Side-chain swaps in a minibinder against a Paenibacillus polyketide cyclase

A binder for this site on a Paenibacillus polyketide cyclase has to cover greasy side chains spread over helix, strand and loop, while accommodating the polar groups among them. Burying nonpolar surface generally favors binding, but only if the shapes match and any polar atoms stripped of water find new partners.

The target sequence is: MKHHYLFVSSWTIGTPREQLWELADHIENIDFWDNVNFEKVEQGSGPEGIGDVFRCTFKTKMLFRLSILLKVTDKQKPDQFTLEVEGPLSGIGTCFMSKTDDGQSTMLRCEWKVRIHHRLLRTANRAMRPVYIWSHDKVMDEGVYGLARQLNAEVTNAHHETTIYR

The starting binder, a helical protein of 89 residues, is: SNEEGMRLFRKIAHKIPKGIRKKLLRIGIKMLKEAKNNPDFNVNNYHPPDDDAKESRLFFQVVQFAALVQLAGGDVDEAIAFLEELLAE

In silico complex, binder last:
């Protein structure tokens, strides 16, 4: 029962991608995401923060705490960045930012290819997979909506697809 | 906002025989209420009062559902209210 999830999400955000990039590049300063916190725990030796390691903690008020490490392995500002994921989730995340034809909006696409090892989530009952996917998609939406609110930007065209494979 | 997650979980719960479903929903609801009133609650240390380990799978599904609702920005009270609705069915 070792399956990989490929989560693909996309949004159109009404801000130039340089503004979105700058906010995302300082994700540890974000306080709008009630259940998610970012803390830099290692300074990378590479240029522009390549090699930085962040601890991302998902915590609800009463029941759930999950912490993963996100290592910045590649940055191509302002086009894309790649994170290595370690912990109860493991794998690779890549976010792509492209501009619309008028340059006033950003098409954001995030791809997460991960395995899940967390005790509460690892019980990979096939019946629960749709609920897990739904929750993942909502968490991603909340983060993007929060970034957009901070930039006074609208979000449109939210789309989520998940593939489970070996 | 949380309507789809609840709809999906209702389908899962209805595949479980009603007697077993009700027993495990009661346990899960009790756990959630205890966690709500205890800031030091740690789900990893929780052992349900009825220690029937062989019927624990749905219990963990209830725990997973409640955690996922909260991660999705929902209120634990909303999750409890929904599970109580399922229990009454």
């Amino acid at each position: 029962m070792k399956h990989h999830y490929l989560f693909v999400s996309s949004w159109t955000i009404g801000t130039p991608r340089e503004q979105l990039w700058e906010l995302a590049d300082h994700i540890e300063n974000i306080d709008f995401w009630d259940n998610v916190n970012f803390e830099k725990v290692e300074q990378g030796s590479g240029p522009e923060g390549i090699g930085d390691v962040f601890r991302c903690t998902f915590k609800t008020k009463m029941l759930f705490r999950l912490s993963i490490l996100l290592k910045v392995t590649d940055k191509q500002k302002p086009d894309q960045f790649t994170l290595e994921v370690e912990g109860p989730l493991s794998g690779i995340g890549t976010c792509f930012m492209s501009k619309t034809d008028d340059g006033q909006s950003t098409m954001l696409r995030c791809e997460w290819k991960v395995r899940i090892h967390h005790r509460l989530l690892r019980t990979a009952n096939r019946a629960m997979r749709p609920v897990y996917i739904w929750s993942h998609d909502k968490v991603m939406d909340e983060g993007v909506y929060g970034l957009a609110r901070q930039l006074n930007a609208e979000v449109t065209n939210a789309h989520h697809e998940t593939t489970i494979y070996r | 906002s949380n309507e789809e997650g609840m709809r999906l979980f209702r389908k899962i719960a209805h595949k479980i025989p009603k007697g077993i479903r009700k027993k495990l929903l009661r346990i899960g609801i009790k756990m959630l209420k205890e966690a709500k009133n205890n800031p030091d609650f740690n789900v990893n240390n929780y052992h349900p009062p009825d220690d029937d380990a062989k019927e624990s799978r749905l219990f963990f599904q209830v725990v997973q559902f409640a955690a996922l609702v909260q991660l999705a920005g929902g209120d634990v009270d909303e999750a409890i209210a929904f599970l109580e609705e399922l229990l009454a069915e």

All structures and binding effects described here come from computational prediction, not from experiments at the bench. Each variant carries one or more swaps in the binder and is compared with the reference, meaning the best design so far. The starting binder is the first reference.

1. N2W+A72I changes Asn2 in the binder's first helix, which lies against target Trp134, and Ala72 in its third helix, which touches target Trp134 and Lys138. The pair is expected to weaken binding greatly and is dropped. The variant has no reliable predicted placement on the target, so its contacts cannot be read. Added bulk may crowd Trp134, but neither swap can be blamed individually.

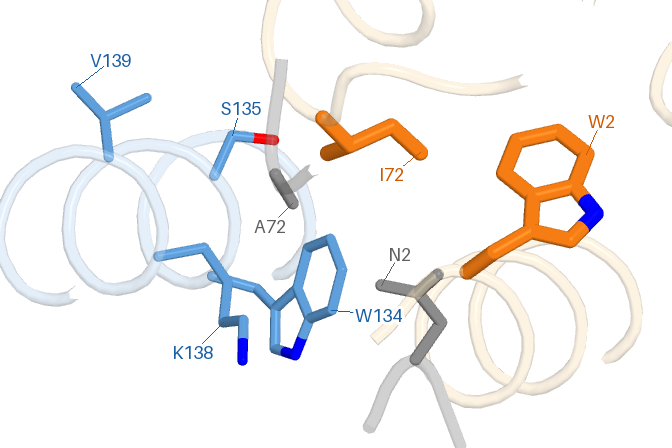
N2W+A72I near target Trp134, Ser135, Lys138 and Val139, with old side chains in gray, new ones in orange and target residues in blue. Only one of the repeated predictions is pictured each time, with dashes for its possible hydrogen bonds; the description keeps to bonds found in a majority of the models.

2. F65D replaces Phe65 in the binder's third helix, which only grazes target Met128 and Val131. The prediction classes this variant as strongly affinity-reducing, and the reference stands. No dependable complex emerges. A charge is probably costly beside these nonpolar residues, and the ring may also support the binder's own fold, so light contact need not mean that a position is free to change.

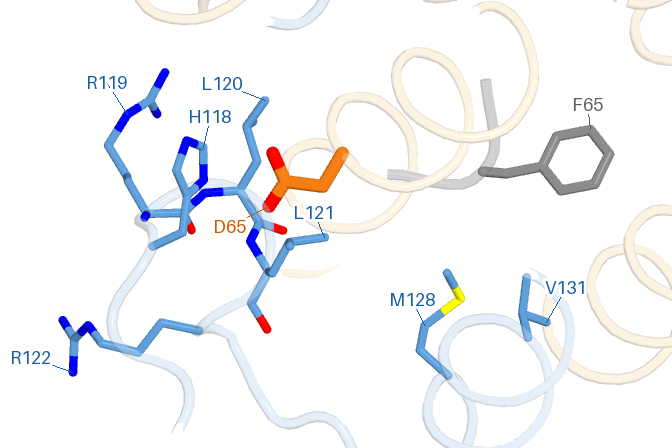
F65D, overlaid on the reference's pose, near target Leu120, Leu121, Met128 and Val131.

3. Q70L alters Gln70 in the same helix, which rests against target Thr60, hydrogen-bonds to it, and bonds through its own backbone to target Asn35. The variant's predicted affinity probably sinks below that of the reference, so the swap is not kept. Its binding geometry is uncertain. Leucine is similar in size to glutamine but lacks the amide, suggesting that polarity matters here.

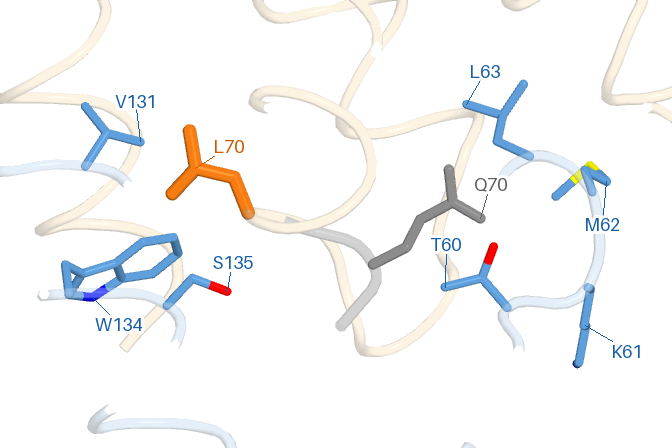
Q70L, overlaid on the reference's pose, near target Thr60, Lys61, Met62 and Leu63.

4. A67I enlarges Ala67, a third-helix residue of the binder that touches target Phe64. The swap is expected to improve binding, and this variant becomes the reference. Ile67 keeps Phe64 and also reaches target Leu120, plausibly filling a nonpolar gap between two target loops. Elsewhere, binder Leu32 gains contact with target Met62 as binder Lys36 loses it, and binder Gln70 gains a hydrogen bond to the backbone of target Lys61.

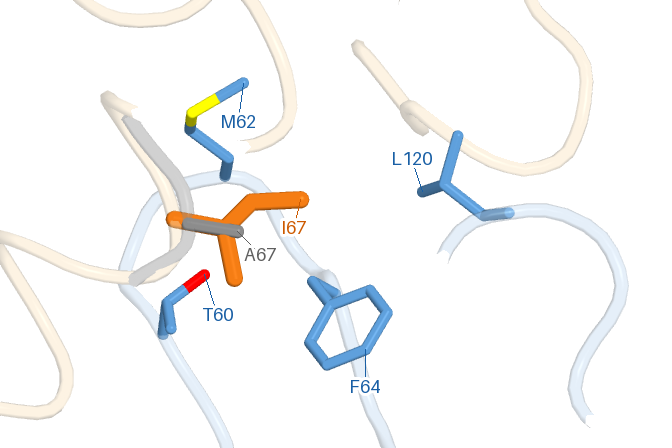
A67I among target Thr60, Met62, Phe64 and Leu120.

5. Q70M returns to binder Gln70, which now touches target Thr60 and Met62 and bonds to the Lys61 backbone. The computed classification is strongly affinity-reducing, and glutamine stays. The variant cannot be placed with confidence. Methionine preserves length and flexibility but, like leucine, cannot donate a side-chain hydrogen bond, which again points to the amide.

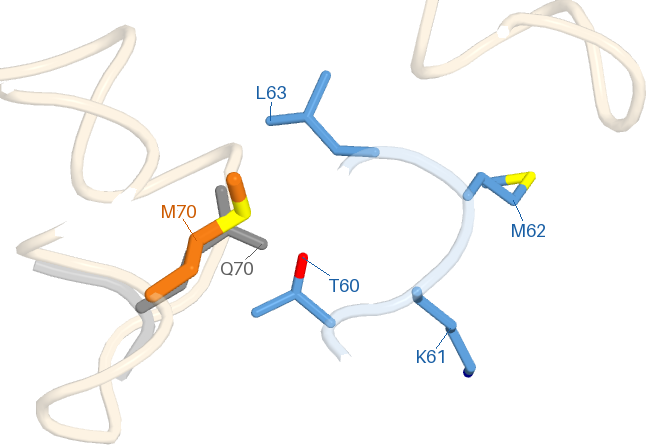
Q70M beside target Thr60, Lys61, Met62 and Leu63.

6. G5Y puts a ring at Gly5 in the binder's first helix, which makes only glancing contact with target Val131 and Trp134. Modelled affinity probably falls far below that of the reference, so glycine is retained. There is no trustworthy bound structure to inspect. Glycine may let this helix approach the target's helix closely, leaving too little room for tyrosine.

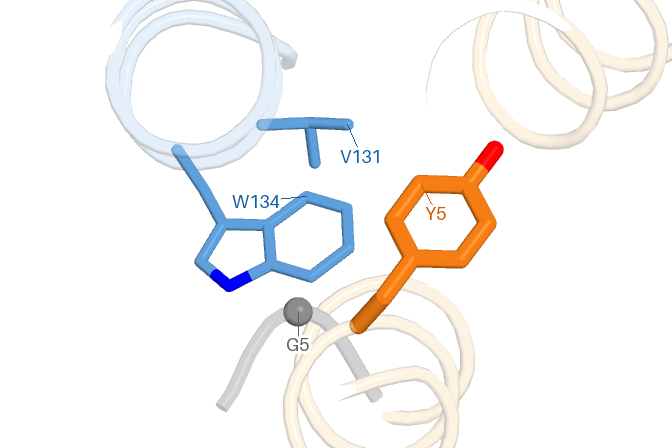
G5Y beside target Val131 and Trp134.

7. N2F changes only binder Asn2, the neighbor of target Trp134. It is expected to weaken binding greatly and is set aside. The prediction yields no secure arrangement of the two chains. Both variants with an aromatic residue here fare badly, and this one shows that a ring at position 2 can be enough, perhaps because the start of the helix needs something small and polar.

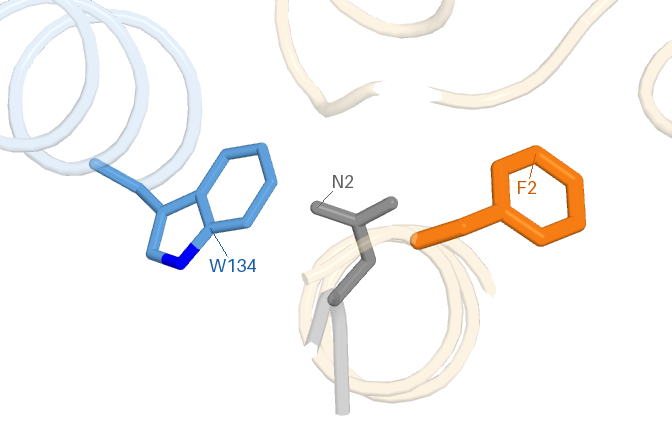
N2F beside target Trp134.

8. L68M+Q70L changes two residues in the binder's third helix. Leu68 nestles against target Val131, Tyr132 and Ser135, with its backbone bonded to Ser135, while Gln70 touches target Thr60 and Met62 and bonds to the Lys61 backbone. The pair is predicted to be strongly affinity-reducing and is discarded. Its contacts remain unresolved. Losing the amide likely contributes, as before, but the share due to Met68 is unknown.

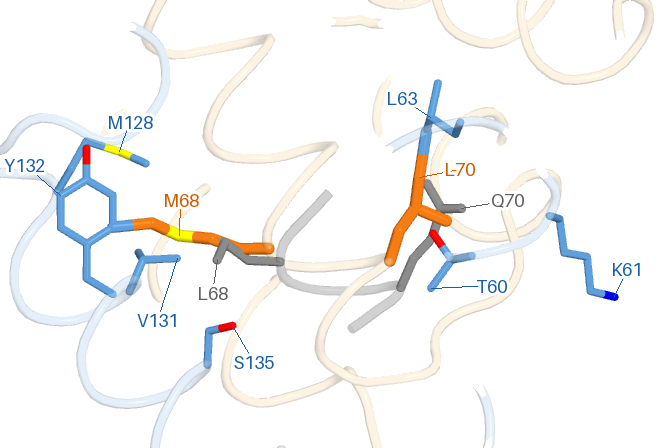
L68M+Q70L near target Thr60, Lys61, Val131, Tyr132 and Ser135.

9. L71F replaces Leu71 in the binder's third helix, which leans on target Thr60. The variant's computed affinity probably sinks far below that of the reference, and leucine stays. No convincing binding mode appears. Both side chains are hydrophobic, so the likely difficulty is shape: a broad, rigid ring may not fit against the target's strand.

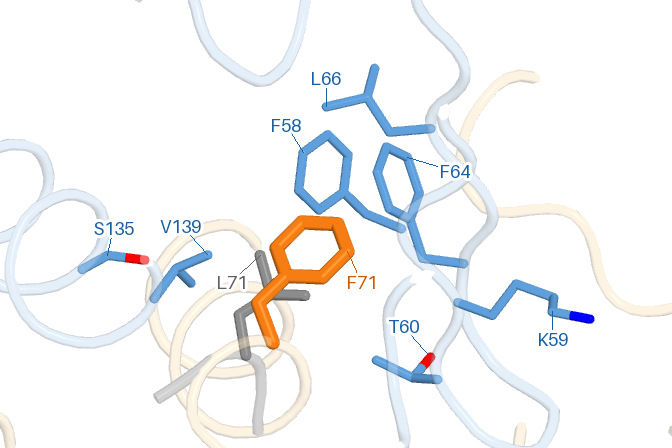
L71F among target Phe58, Thr60, Phe64 and Val139.

10. L71M gives the same binder position, next to target Thr60, an unbranched side chain. The swap is expected to leave binding about as it is, and the reference is unchanged. Met71 contacts target Phe58 in place of Thr60. A flexible chain can apparently adapt where phenylalanine cannot, although trading one neighbor for another brings no clear gain.

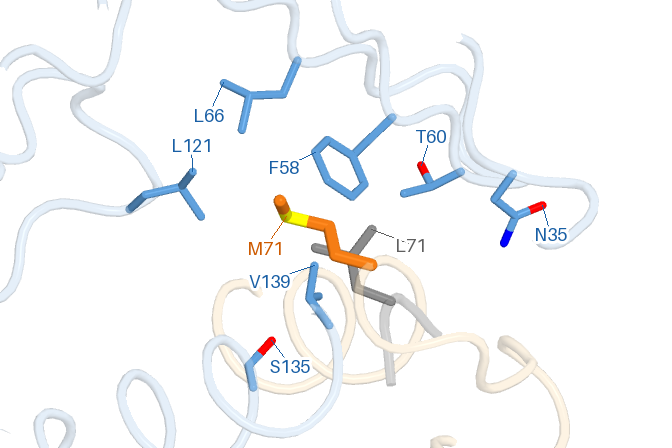
L71M near target Asn35, Phe58, Thr60 and Val139.

11. V69F changes Val69 in the binder's third helix, which touches target Trp134. The prediction classes it as strongly affinity-enhancing, and it joins A67I in the reference. Phe69 has the same partner, but its ring probably covers more of the indole surface. The interface also seems to settle more closely, as binder Leu8, Leu71 and Ala72 gain contact with target Trp134, Phe64 and Ser135, respectively.

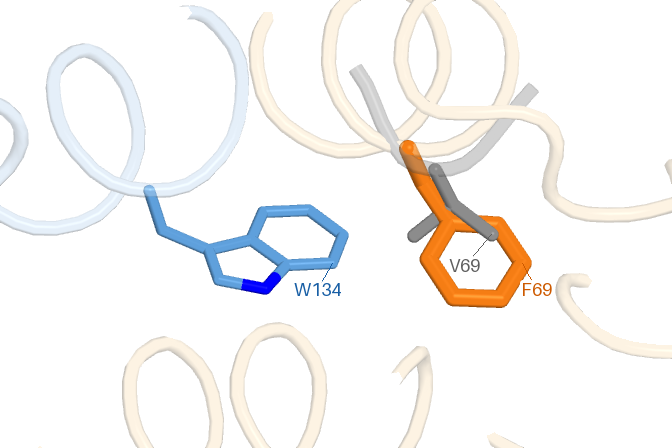
V69F beside target Trp134.

12. F9W+A35W changes Phe9 in the binder's first helix, which meets target Met128, and Ala35 in its second, which meets target Met62. Predicted affinity probably drops below that of the reference, and neither swap is kept. Both tryptophans retain those partners, Trp9 adds target Val131, and binder Leu68 reaches target Leu121. However, the backbone of binder Gln70 loses its hydrogen bond to target Asn35. One or both rings may shift the binder at a cost that the added packing cannot repay.

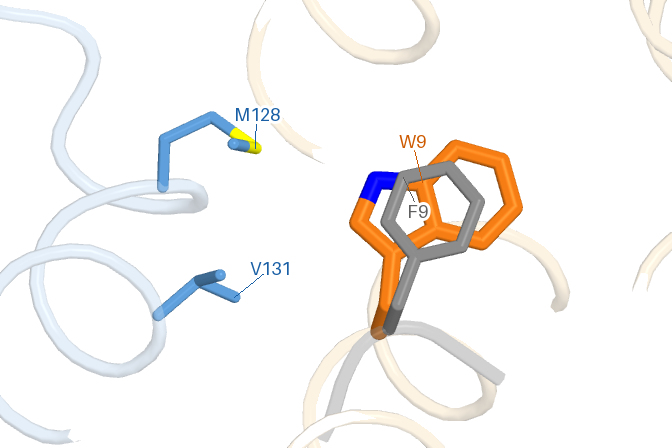
F9W beside target Met128 and Val131.

13. D51L+F60L alters Asp51, a binder loop residue with no persistent target contact, and Phe60 in the binder's third helix, which presses on target Leu120. The pair is expected to improve binding, and both swaps enter the reference. Leu51 still has no regular partner and Leu60 only brushes Leu120, while binder Val43 gains a backbone-to-backbone hydrogen bond with target Leu63. A loop adjustment is possible, but the swapped residues' own contacts do not explain the gain, and neither can take sole credit.

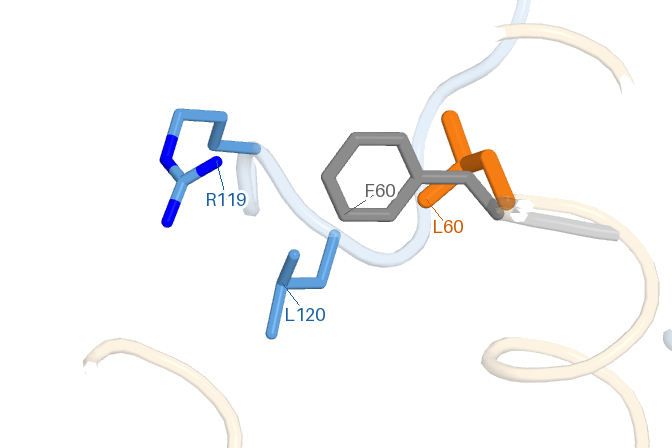
F60L beside target Arg119 and Leu120.

14. K36I+N42T changes Lys36 in the binder's second helix, which again touches target Met62 in this reference, and binder loop residue Asn42, which skims target Leu63. The computed classification is affinity-neutral, so the reference holds. Ile36 and Thr42 make much the same contacts as their predecessors. Binder Val43 loses its bond to target Leu63 and its contact with Phe64, and binder Gln70 parts from Leu63. The contacts do not reveal why these losses cost so little.

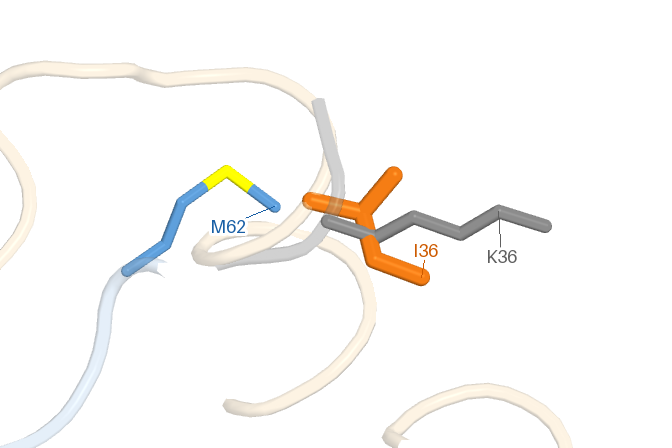
K36I beside target Met62.

15. A66F+L68V alters the binder's third helix, where Ala66 lightly touches target Leu63 and Leu68 sits against target Val131, Tyr132 and Ser135. The variant's modelled affinity probably stays level with the reference, and it is not adopted. Phe66 now rests on Leu63, and binder Ile67 reaches target Leu121. Val68 loses Val131 but keeps its other partners and the backbone hydrogen bond to Ser135. Gains and losses in packing may roughly cancel.

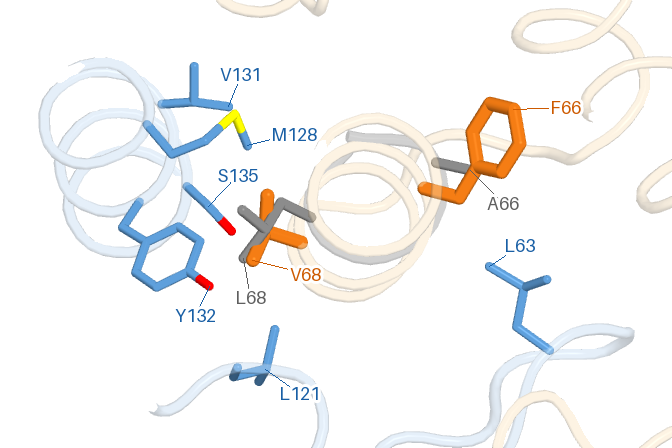
A66F+L68V near target Leu63, Leu121, Val131, Tyr132 and Ser135.

The best design of the series carries D51L+F60L+A67I+V69F. It is predicted to bind far better than the starting binder, and its interface is modelled with confidence.

Its sequence is: SNEEGMRLFRKIAHKIPKGIRKKLLRIGIKMLKEAKNNPDFNVNNYHPPDLDAKESRLFLQVVQFAILFQLAGGDVDEAIAFLEELLAE

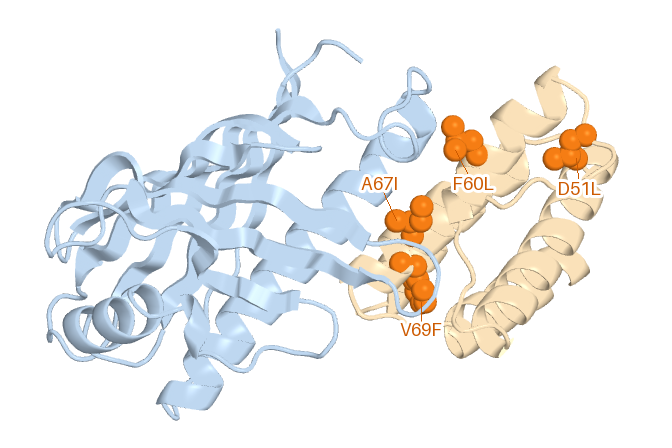
The final complex, with the target in pale blue, the binder in pale orange and the side chains of D51L+F60L+A67I+V69F as orange spheres.

For this target, the predictions favor a binder whose third helix presents closely fitted nonpolar side chains. The clearest preferences are a branched aliphatic residue at position 67, spanning target Leu63, Phe64 and Leu120, and an aromatic ring at 69 against target Trp134. Leucine at 68 covers target Val131 and Tyr132, and leucine or methionine suits 71, near target Phe58. Around this center, binder Leu8, Phe9 and Ile12 cover the target's helical stretch from Ala127 to Trp134, while binder Phe41 and Val43 meet target Leu63. Leucines at 51 and 60 are supported only as a pair.

The predictions also favor glutamine over leucine or methionine at binder position 70, although its side-chain hydrogen bonds do not persist in the final model. They argue against aromatic rings at 2, 5 and 71, aspartate at 65, and tryptophans together at 9 and 35. Added hydrophobic bulk appears to help only where the target leaves room for it and the surrounding polar groups can still be satisfied.